The target is the delta subunit of bacterial ATP synthase, possibly a single domain of it. The site is largely helical, a hydrophobic patch bordered by polar and charged side chains.

Target sequence: MASVATLRDLTEALLQASKEEGKLDRVTSDLERFLGLLSSQEEIRNILGSSVYDINVRKEIVSGIGEKAGFDKLTINFLKLVIELGKIKALVKSEAPFMQKIRKASGKVKAEVTVAVNPSQENLDRIQERLNKLMEKDVEITLKVDPSILGGVIAKVEDKLFDGSIKTQLERIRRILSV

Starting design, a 75-residue minibinder: MLEKVKQFAKKAKESGDKKEIKKVIKELDKLVDELVEEAEDDDDDDDDDDFEVFYIVARIVVVIYLLKRYLKKNQ

A model of the two together, with the target as the first chain:
């Protein structure tokens, strides 16, 4: 049997996909909410984890709950696969180690972001998205306003400096032209 | 509220009227959307209310999909 998927295999695939799409924080939050639901609402846990109900009905219930709650598609698809494996009750029993593994993988990278003026929420979202993509993790931003950079963005992430300020770009251009 | 929702669904199934069952599904879906909208508007007053609303929404969604399953089986 070379192709039997386990709950562990599904979890690793979820983590990998979530990291690649920069959605790991969102997926972690969705899973916390859903596992809390399964732990506290015995009727729902039994419906989703029992073979009495058709597998397609159980998948539709998970999709319906996730859509109304605003879950990411990765979260919904993972839960549907857990239903296909018949592992809903196993997931509930192993909630603590499962969530610990997910939270450990979702550790954030800290970044200090310097801008010349307070950015709009839209500009913050773009900076967040670019840093998440660059680091392939959720980046926790600490915002700093420094008008002396004239414009643009400076990001210090761990020991790396990404200097996109207008001041630095002008200094680079001046060096190139003066050679 | 959940007990009334369950009684409403049970009466619709016992009627044997597919049109009545579909009407109940639509009314419950509207109720879910209203509950979600109210939770978003009433944020920051009580964190326990957010969990309870999510659980109520989830329970109603289960009722909706079991009614949809009932319709498919009795067509």
């Amino acid at each position: 049997m070379a192709s039997v998927a386990t709950l562990r295999d599904l979890t690793e695939a979820l983590l990998q996909a979530s990291k690649e799409e920069g959605k790991l924080d969102r997926v972690t939050s969705d899973l916390e909410r859903f596992l809390g639901l399964l732990s506290s609402q015995e009727e729902i846990r039994n419906i989703l984890g029992s073979s009495v109900y058709d597998i397609n009905v159980r998948k539709e219930i998970v999709s319906g709950i996730g859509e109304k709650a605003g879950f990411d598609k990765l979260t919904i698809n993972f839960l549907k696969l857990v239903i296909e494996l018949g592992k809903i009750k196993a997931l509930v029993k192993s909630e603590a180690p499962f969530m610990q593994k997910i939270r450990k993988a979702s550790g954030k990278v800290k970044a200090e972001v310097t801008v010349a003026v307070n950015p709009s929420q839209e500009n913050l979202d773009r900076i967040q998205e670019r840093l998440n993509k660059l680091m392939e993790k959720d980046v926790e931003i600490t915002l700093k306003v420094d008008p002396s950079i004239l414009g643009g963005v400076i990001a210090k992430v761990e020991d790396k400096l990404f200097d996109g300020s207008i001041k630095t770009q002008l200094e680079r251009i001046r060096r190139i032209l003066s050679v | 509220m959940l007990e009334k929702v369950k009684q409403f669904a049970k009466k619709a199934k016992e009627s044997g009227d597919k049109k009545e069952i579909k009407k109940v599904i639509k009314e419950l879906d509207k109720l879910v959307d209203e509950l979600v909208e109210e939770a978003e508007d009433d944020d920051d007053d009580d964190d326990d209310d957010d969990f309870e609303v999510f659980y109520i929404v989830a329970r109603i969604v289960v009722v909706i999909y079991l009614l949809k399953r009932y319709l498919k089986k009795n067509q």

All structures and outcomes below are computed, and none is a laboratory measurement. Each candidate derives from the best design so far, the parent, and is compared with it. Mutations always refer to the binder.

Candidate 1 introduces p.Tyr55Met and p.Ala58Trp in helix 3. Tyr55 covers target Gly36, Leu37, Ser40 and Gln41, while Ala58 nestles against target Leu37 and Ile65. Set against the parent, the variant is predicted to bind far more weakly. No reliable binding mode emerges. Tryptophan may not fit the space alanine occupies, although losing the tyrosine could also contribute.

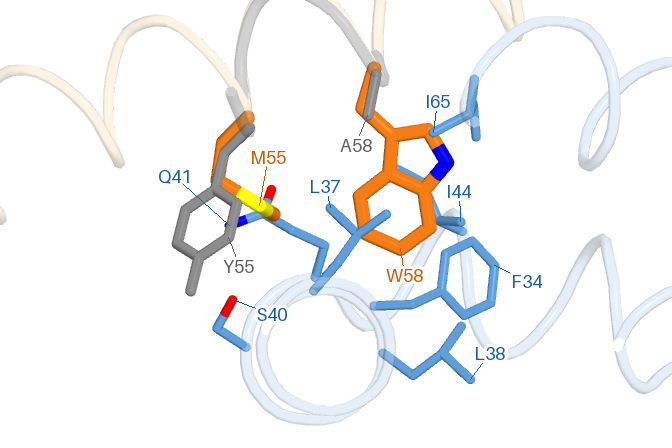
Mutations p.Tyr55Met and p.Ala58Trp laid onto the parent's pose near target Leu37, Gln41 and Ile65, with old side chains gray, new ones orange and target residues blue. These views use one predicted model apiece and draw its polar contacts as dashes; only those that persist from model to model count as bonds in the text.

Candidate 2 combines p.Asp29Asn in helix 2 with p.Leu66Phe in helix 3. Asp29 forms a salt bridge with target Lys68, and Leu66 touches target Tyr53. According to the prediction, it binds worse than the parent. Asn29 only grazes Lys68, while Phe66 adds target Ile61. Binder Tyr55 gains a hydrogen bond to the target's Gly36 backbone, but binder Arg69 leaves target Tyr53 and Val57. The losses may outweigh the gains.

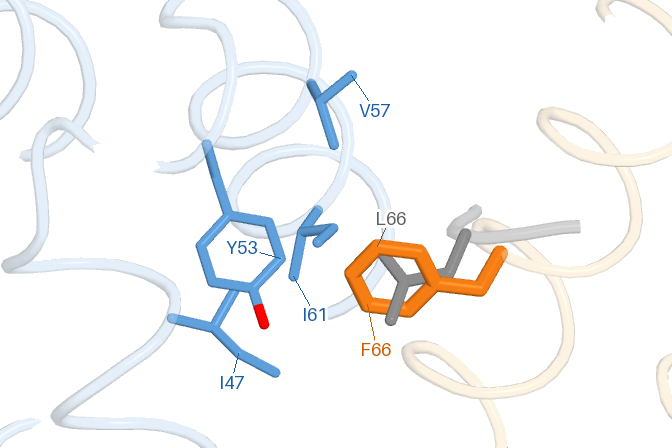
Mutation p.Leu66Phe beside target Ile47, Tyr53, Val57 and Ile61.

Candidate 3 alters the same neighbors of target Lys68 and Tyr53 with p.Asp29Phe and p.Leu66Ile. Together they leave predicted binding about where it was. Phe29 lies against Lys68 and Ile66 retains Tyr53. Nonpolar contact with the lysine may substitute for the salt bridge.

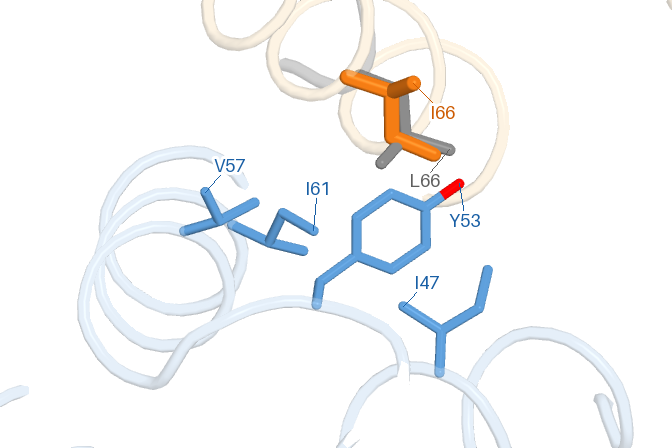
Mutation p.Leu66Ile with target Tyr53 and its neighbors.

Candidate 4 carries p.Val32Ile, at a helix 2 contact with target Lys68, and p.Leu66Val, facing target Tyr53. In a word, the prediction is worse. Both residues keep their partners, so the contacts do not explain the decline.

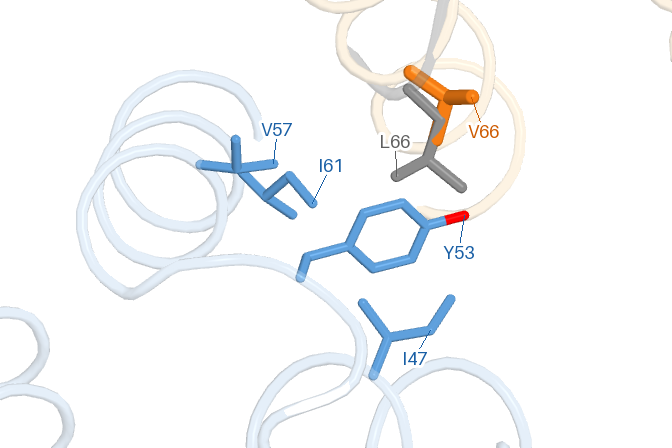
Mutation p.Leu66Val near target Ile47, Tyr53, Val57 and Ile61.

Candidate 5 pairs p.Phe54Trp with p.Tyr55Leu in helix 3. Phe54 sits among target Arg33, Leu37, Ile65, Ala69 and Phe71, and Tyr55 spans target Gly36, Leu37, Ser40 and Gln41. Relative to the parent, modelled binding is weaker. Trp54 keeps its partners and adds a hydrogen bond to the Arg33 backbone, but Leu55 loses Gly36 and Ser40. Leucine may cover this surface less well than a flat ring, though neither mutation is tested alone.

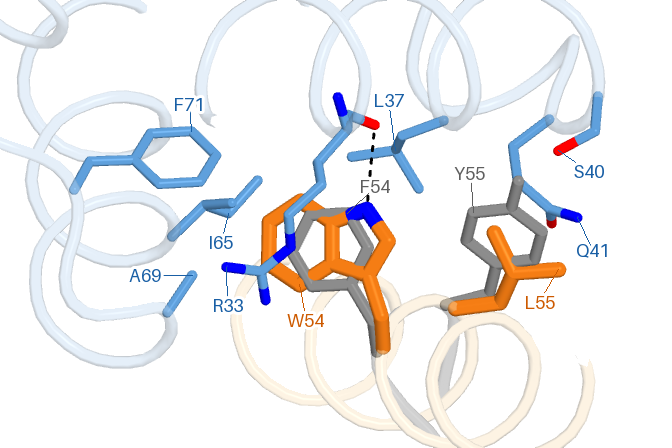
Mutations p.Phe54Trp and p.Tyr55Leu among target Arg33, Leu37, Ser40, Gln41 and Phe71.

Candidate 6 makes p.Ala58Leu, p.Tyr65Ala and p.Leu66Ile. Ala58 meets target Leu37 and Ile65, Tyr65 lies along target Glu60, Ile61 and Gly64, and Leu66 touches target Tyr53. The prediction has it binding far worse than the parent. Its placement on the target is uncertain. Since Ile66 is tolerated in candidate 3, crowding at position 58 or lost coverage at 65 is more suspect.

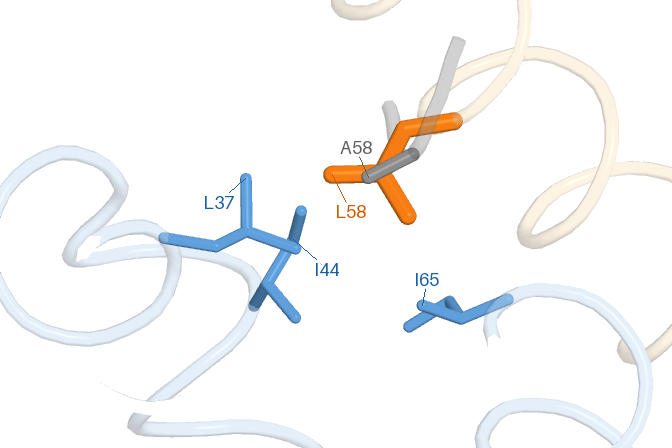
Mutation p.Ala58Leu facing target Leu37, Ile44 and Ile65.

Candidate 7 introduces p.Arg59Asn and p.Val62Thr in helix 3. Arg59 hydrogen-bonds to target Gln41 and forms a salt bridge with target Glu43, and both old residues touch target Ile44. The mutations push predicted binding upward, and this becomes the parent. Asn59 keeps Gln41 and Ile44 but gives up the salt bridge, while Thr62 shifts to target Ile61. A shorter side chain at 59 may cost less to immobilize, but the credit cannot be divided.

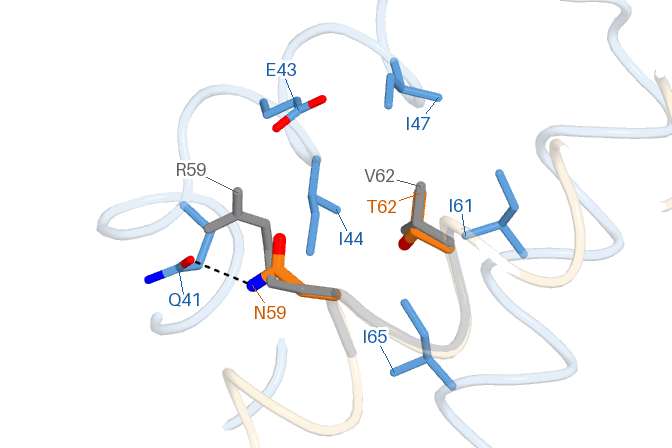
Mutations p.Arg59Asn and p.Val62Thr near target Gln41, Glu43, Ile44 and Ile61.

Candidate 8 combines p.Lys6His in helix 1 with p.Asp33Asn and p.Val36Leu in helix 2. Lys6 and Asp33 form salt bridges with target Glu43 and Lys68, respectively, and Val36 skims that lysine. The computed verdict is neutral. His6 scarcely reaches Glu43, Asn33 hydrogen-bonds to Lys68, and Leu36 rests against it. Either the new contacts compensate or these salt bridges contribute little.

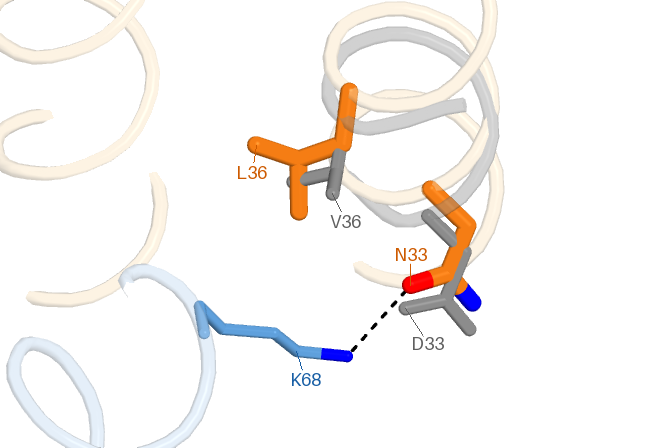
Mutations p.Asp33Asn and p.Val36Leu around target Lys68.

Candidate 9 carries p.Tyr65Val and p.Lys72Arg in helix 3. Tyr65 touches target Glu60 and Ile61, whereas Lys72 has no lasting partner. Compared with the parent, it is predicted to bind more tightly, and both mutations are kept. Val65 preserves the tyrosine's contacts, and Arg72 forms a salt bridge with Glu60. Arginine's reach and the room freed by valine may work together.

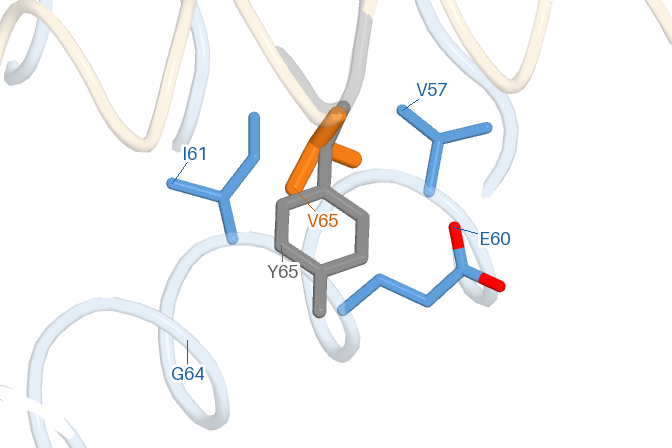
Mutation p.Tyr65Val beside target Val57, Glu60, Ile61 and Gly64.

Candidate 10 makes p.Val5Ala, p.Asp41Thr and p.Leu66Phe. Val5 in helix 1 and Asp41 in helix 2 make no stable contact, and Leu66 touches target Tyr53. According to the prediction, it binds much like the parent. Positions 5 and 41 remain unengaged, while Phe66 extends to target Ile47, Val57 and Ile61. As in candidate 2, broader contact here brings no evident benefit.

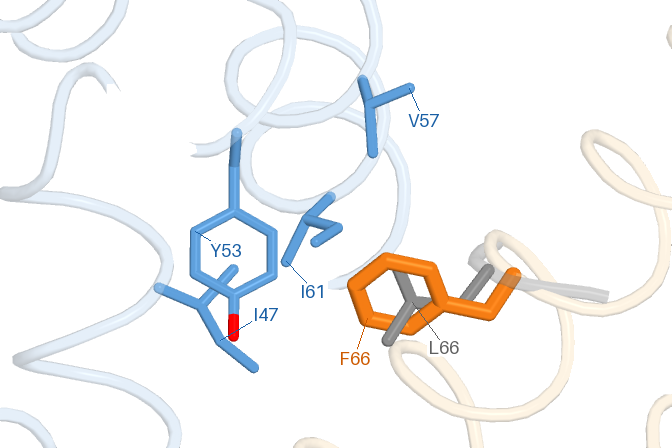
Mutation p.Leu66Phe among target Ile47, Tyr53, Val57 and Ile61.

Candidate 11 pairs p.Asp46Ser, at a loop position without steady target contact, with p.Asn59His, where asparagine engages target Gln41 and Ile44. Predicted binding moves little either way. Ser46 stays unengaged, and His59 reproduces the hydrogen bond and the Ile44 contact, suggesting that either polar side chain can serve.

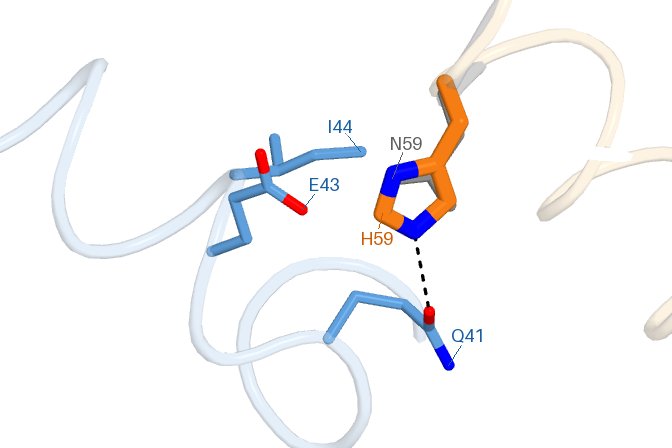
Mutation p.Asn59His near target Gln41, Glu43 and Ile44.

Candidate 12 introduces p.Lys6Phe and p.Phe54Arg. Lys6 pairs with target Glu43, and Phe54 fills the space among target Arg33, Leu37, Ile65, Ala69 and Phe71. In short, the prediction is far worse. Phe6 disengages, and Arg54 trades the ring's packing for a positive charge close to Arg33. The binder's Asp29 also loses target Lys68, and its Tyr55 loses target Gly36. Because candidate 8 tolerates losing Lys6, arginine in this largely nonpolar site is the likelier cause.

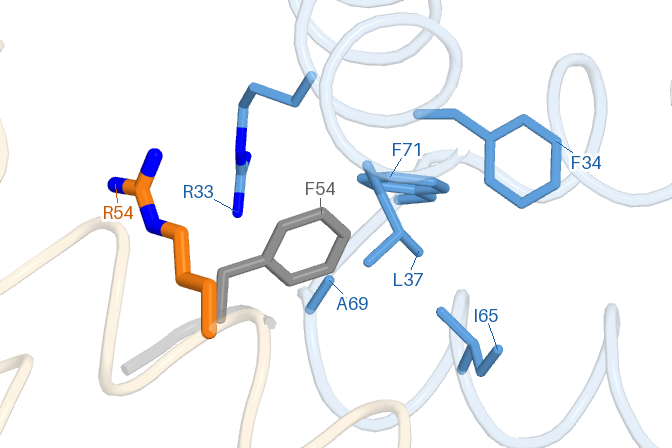
Mutation p.Phe54Arg among target Arg33, Leu37, Ile65, Ala69 and Phe71.

Candidate 13 combines p.Asp29Asn, p.Tyr55Gln and p.Ala58Ile. The old residues meet, respectively, target Lys68, the target surface around Leu37 and Ser40, and target Leu37 and Ile65. Against the parent, expected binding is far weaker. No dependable pose is found, as with the earlier enlargements of Ala58. This suggests tight space there, although other mutations accompany each enlargement.

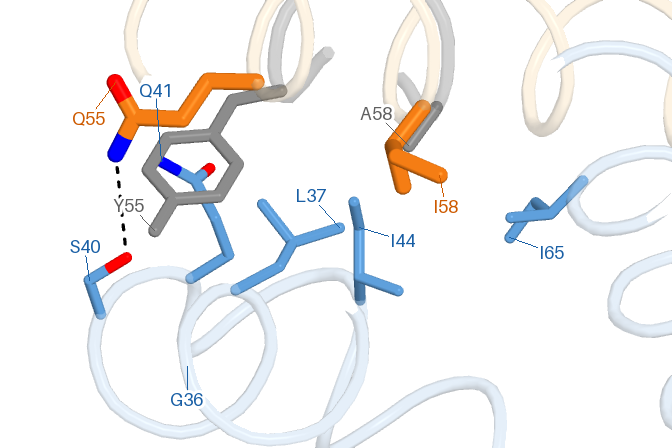
Mutations p.Tyr55Gln and p.Ala58Ile near target Gly36, Leu37, Ser40, Gln41 and Ile65.

Candidate 14 carries p.Lys22Arg in helix 2, with p.Phe51Thr and p.Arg69His in helix 3. Only Arg69 steadily touches the target, at Tyr53 and Val57. The prediction has it binding better than the parent, which it replaces. His69 retains only Val57, and Arg22 and Thr51 remain unengaged. The contacts do not account for the gain.

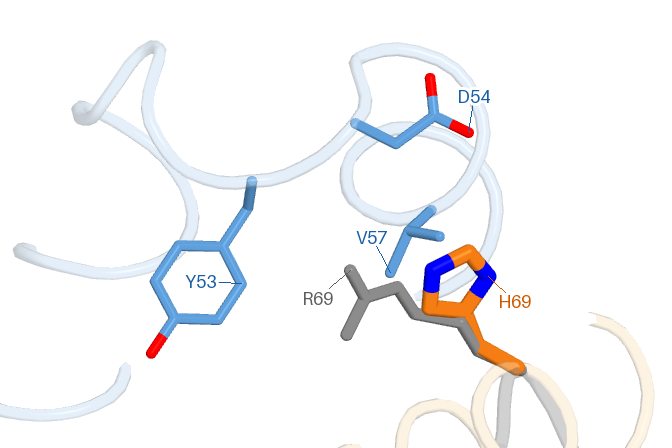
Mutation p.Arg69His beside target Tyr53, Asp54 and Val57.

Candidate 15 makes p.Gln7Arg, at an unengaged helix 1 position, and p.Val61Ile in helix 3, where valine lies against target Gly64 and Ile65. The pair leaves modelled binding essentially unchanged. Arg7 finds no partner, while binder Ile61 additionally reaches target Lys68. There appears to be room for the extra carbon but little reward.

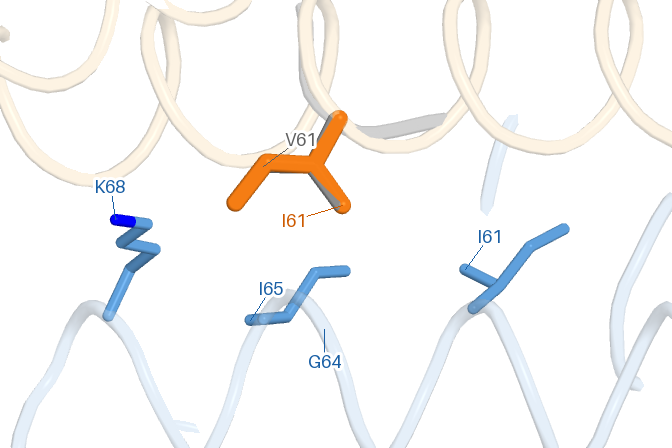
Mutation p.Val61Ile near target Ile61, Gly64, Ile65 and Lys68.

Candidate 16 pairs p.Val57Ile with p.Asn59His in helix 3. Binder Val57 brushes target Lys68, and Asn59 engages target Gln41 and Ile44. The predicted effect is neutral. Ile57 remains marginal, and His59 keeps asparagine's interactions while also leaning on Gln41. Binder Val36 gains contact with Lys68, and binder Tyr55 exchanges packing for a hydrogen bond at target Ser40. These adjustments apparently matter little.

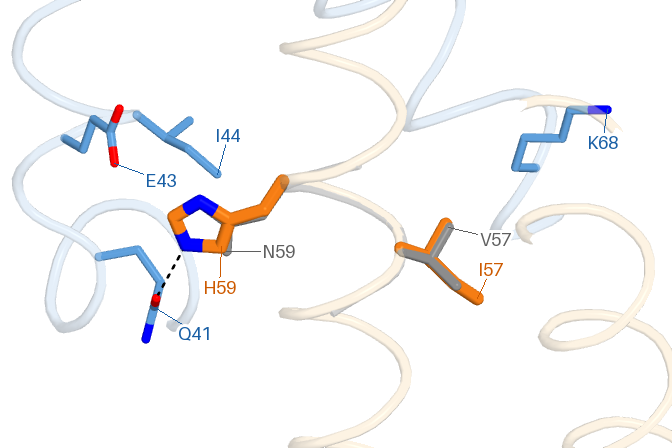
Mutations p.Val57Ile and p.Asn59His with target Gln41, Glu43, Ile44 and Lys68.

The best design is candidate 14, which accumulates p.Lys22Arg, p.Phe51Thr, p.Arg59Asn, p.Val62Thr, p.Tyr65Val, p.Arg69His and p.Lys72Arg. It is predicted to bind far better than the starting design, through a confidently modelled interface.

Final sequence: MLEKVKQFAKKAKESGDKKEIRKVIKELDKLVDELVEEAEDDDDDDDDDDTEVFYIVANIVTVIVLLKHYLRKNQ

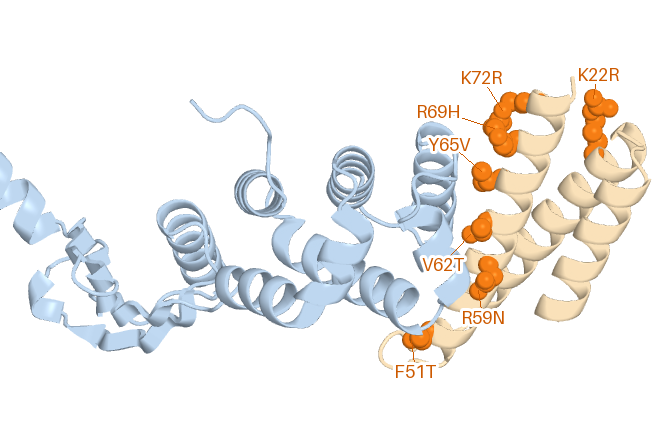
The final complex, with the target pale blue, the binder pale orange and side chains that differ from the start as orange spheres.

The predictions favor a binder whose helix 3 carries the interface. Its core is an aromatic ring at 54 between target Arg33 and Phe71, tyrosine at 55 over target Gly36 and Ser40, and alanine at 58 against target Leu37 and Ile65. Asparagine or histidine at 59 suits target Gln41, and valine or isoleucine at 61 suits target Gly64 and Ile65. Threonine at 62 and valine at 65 meet target Ile61, leucine suffices at 66 for target Tyr53, histidine at 69 meets target Val57, and arginine at 72 pairs with target Glu60, although the gains all come from combined mutations. At the rim, binder Lys6 meets target Glu43 and binder Val32 and Asp33 meet target Lys68, but those salt bridges appear replaceable. The predictions argue against bulk at 58, positive charge at 54, replacing Tyr55, and enlarging side chains merely to add contacts.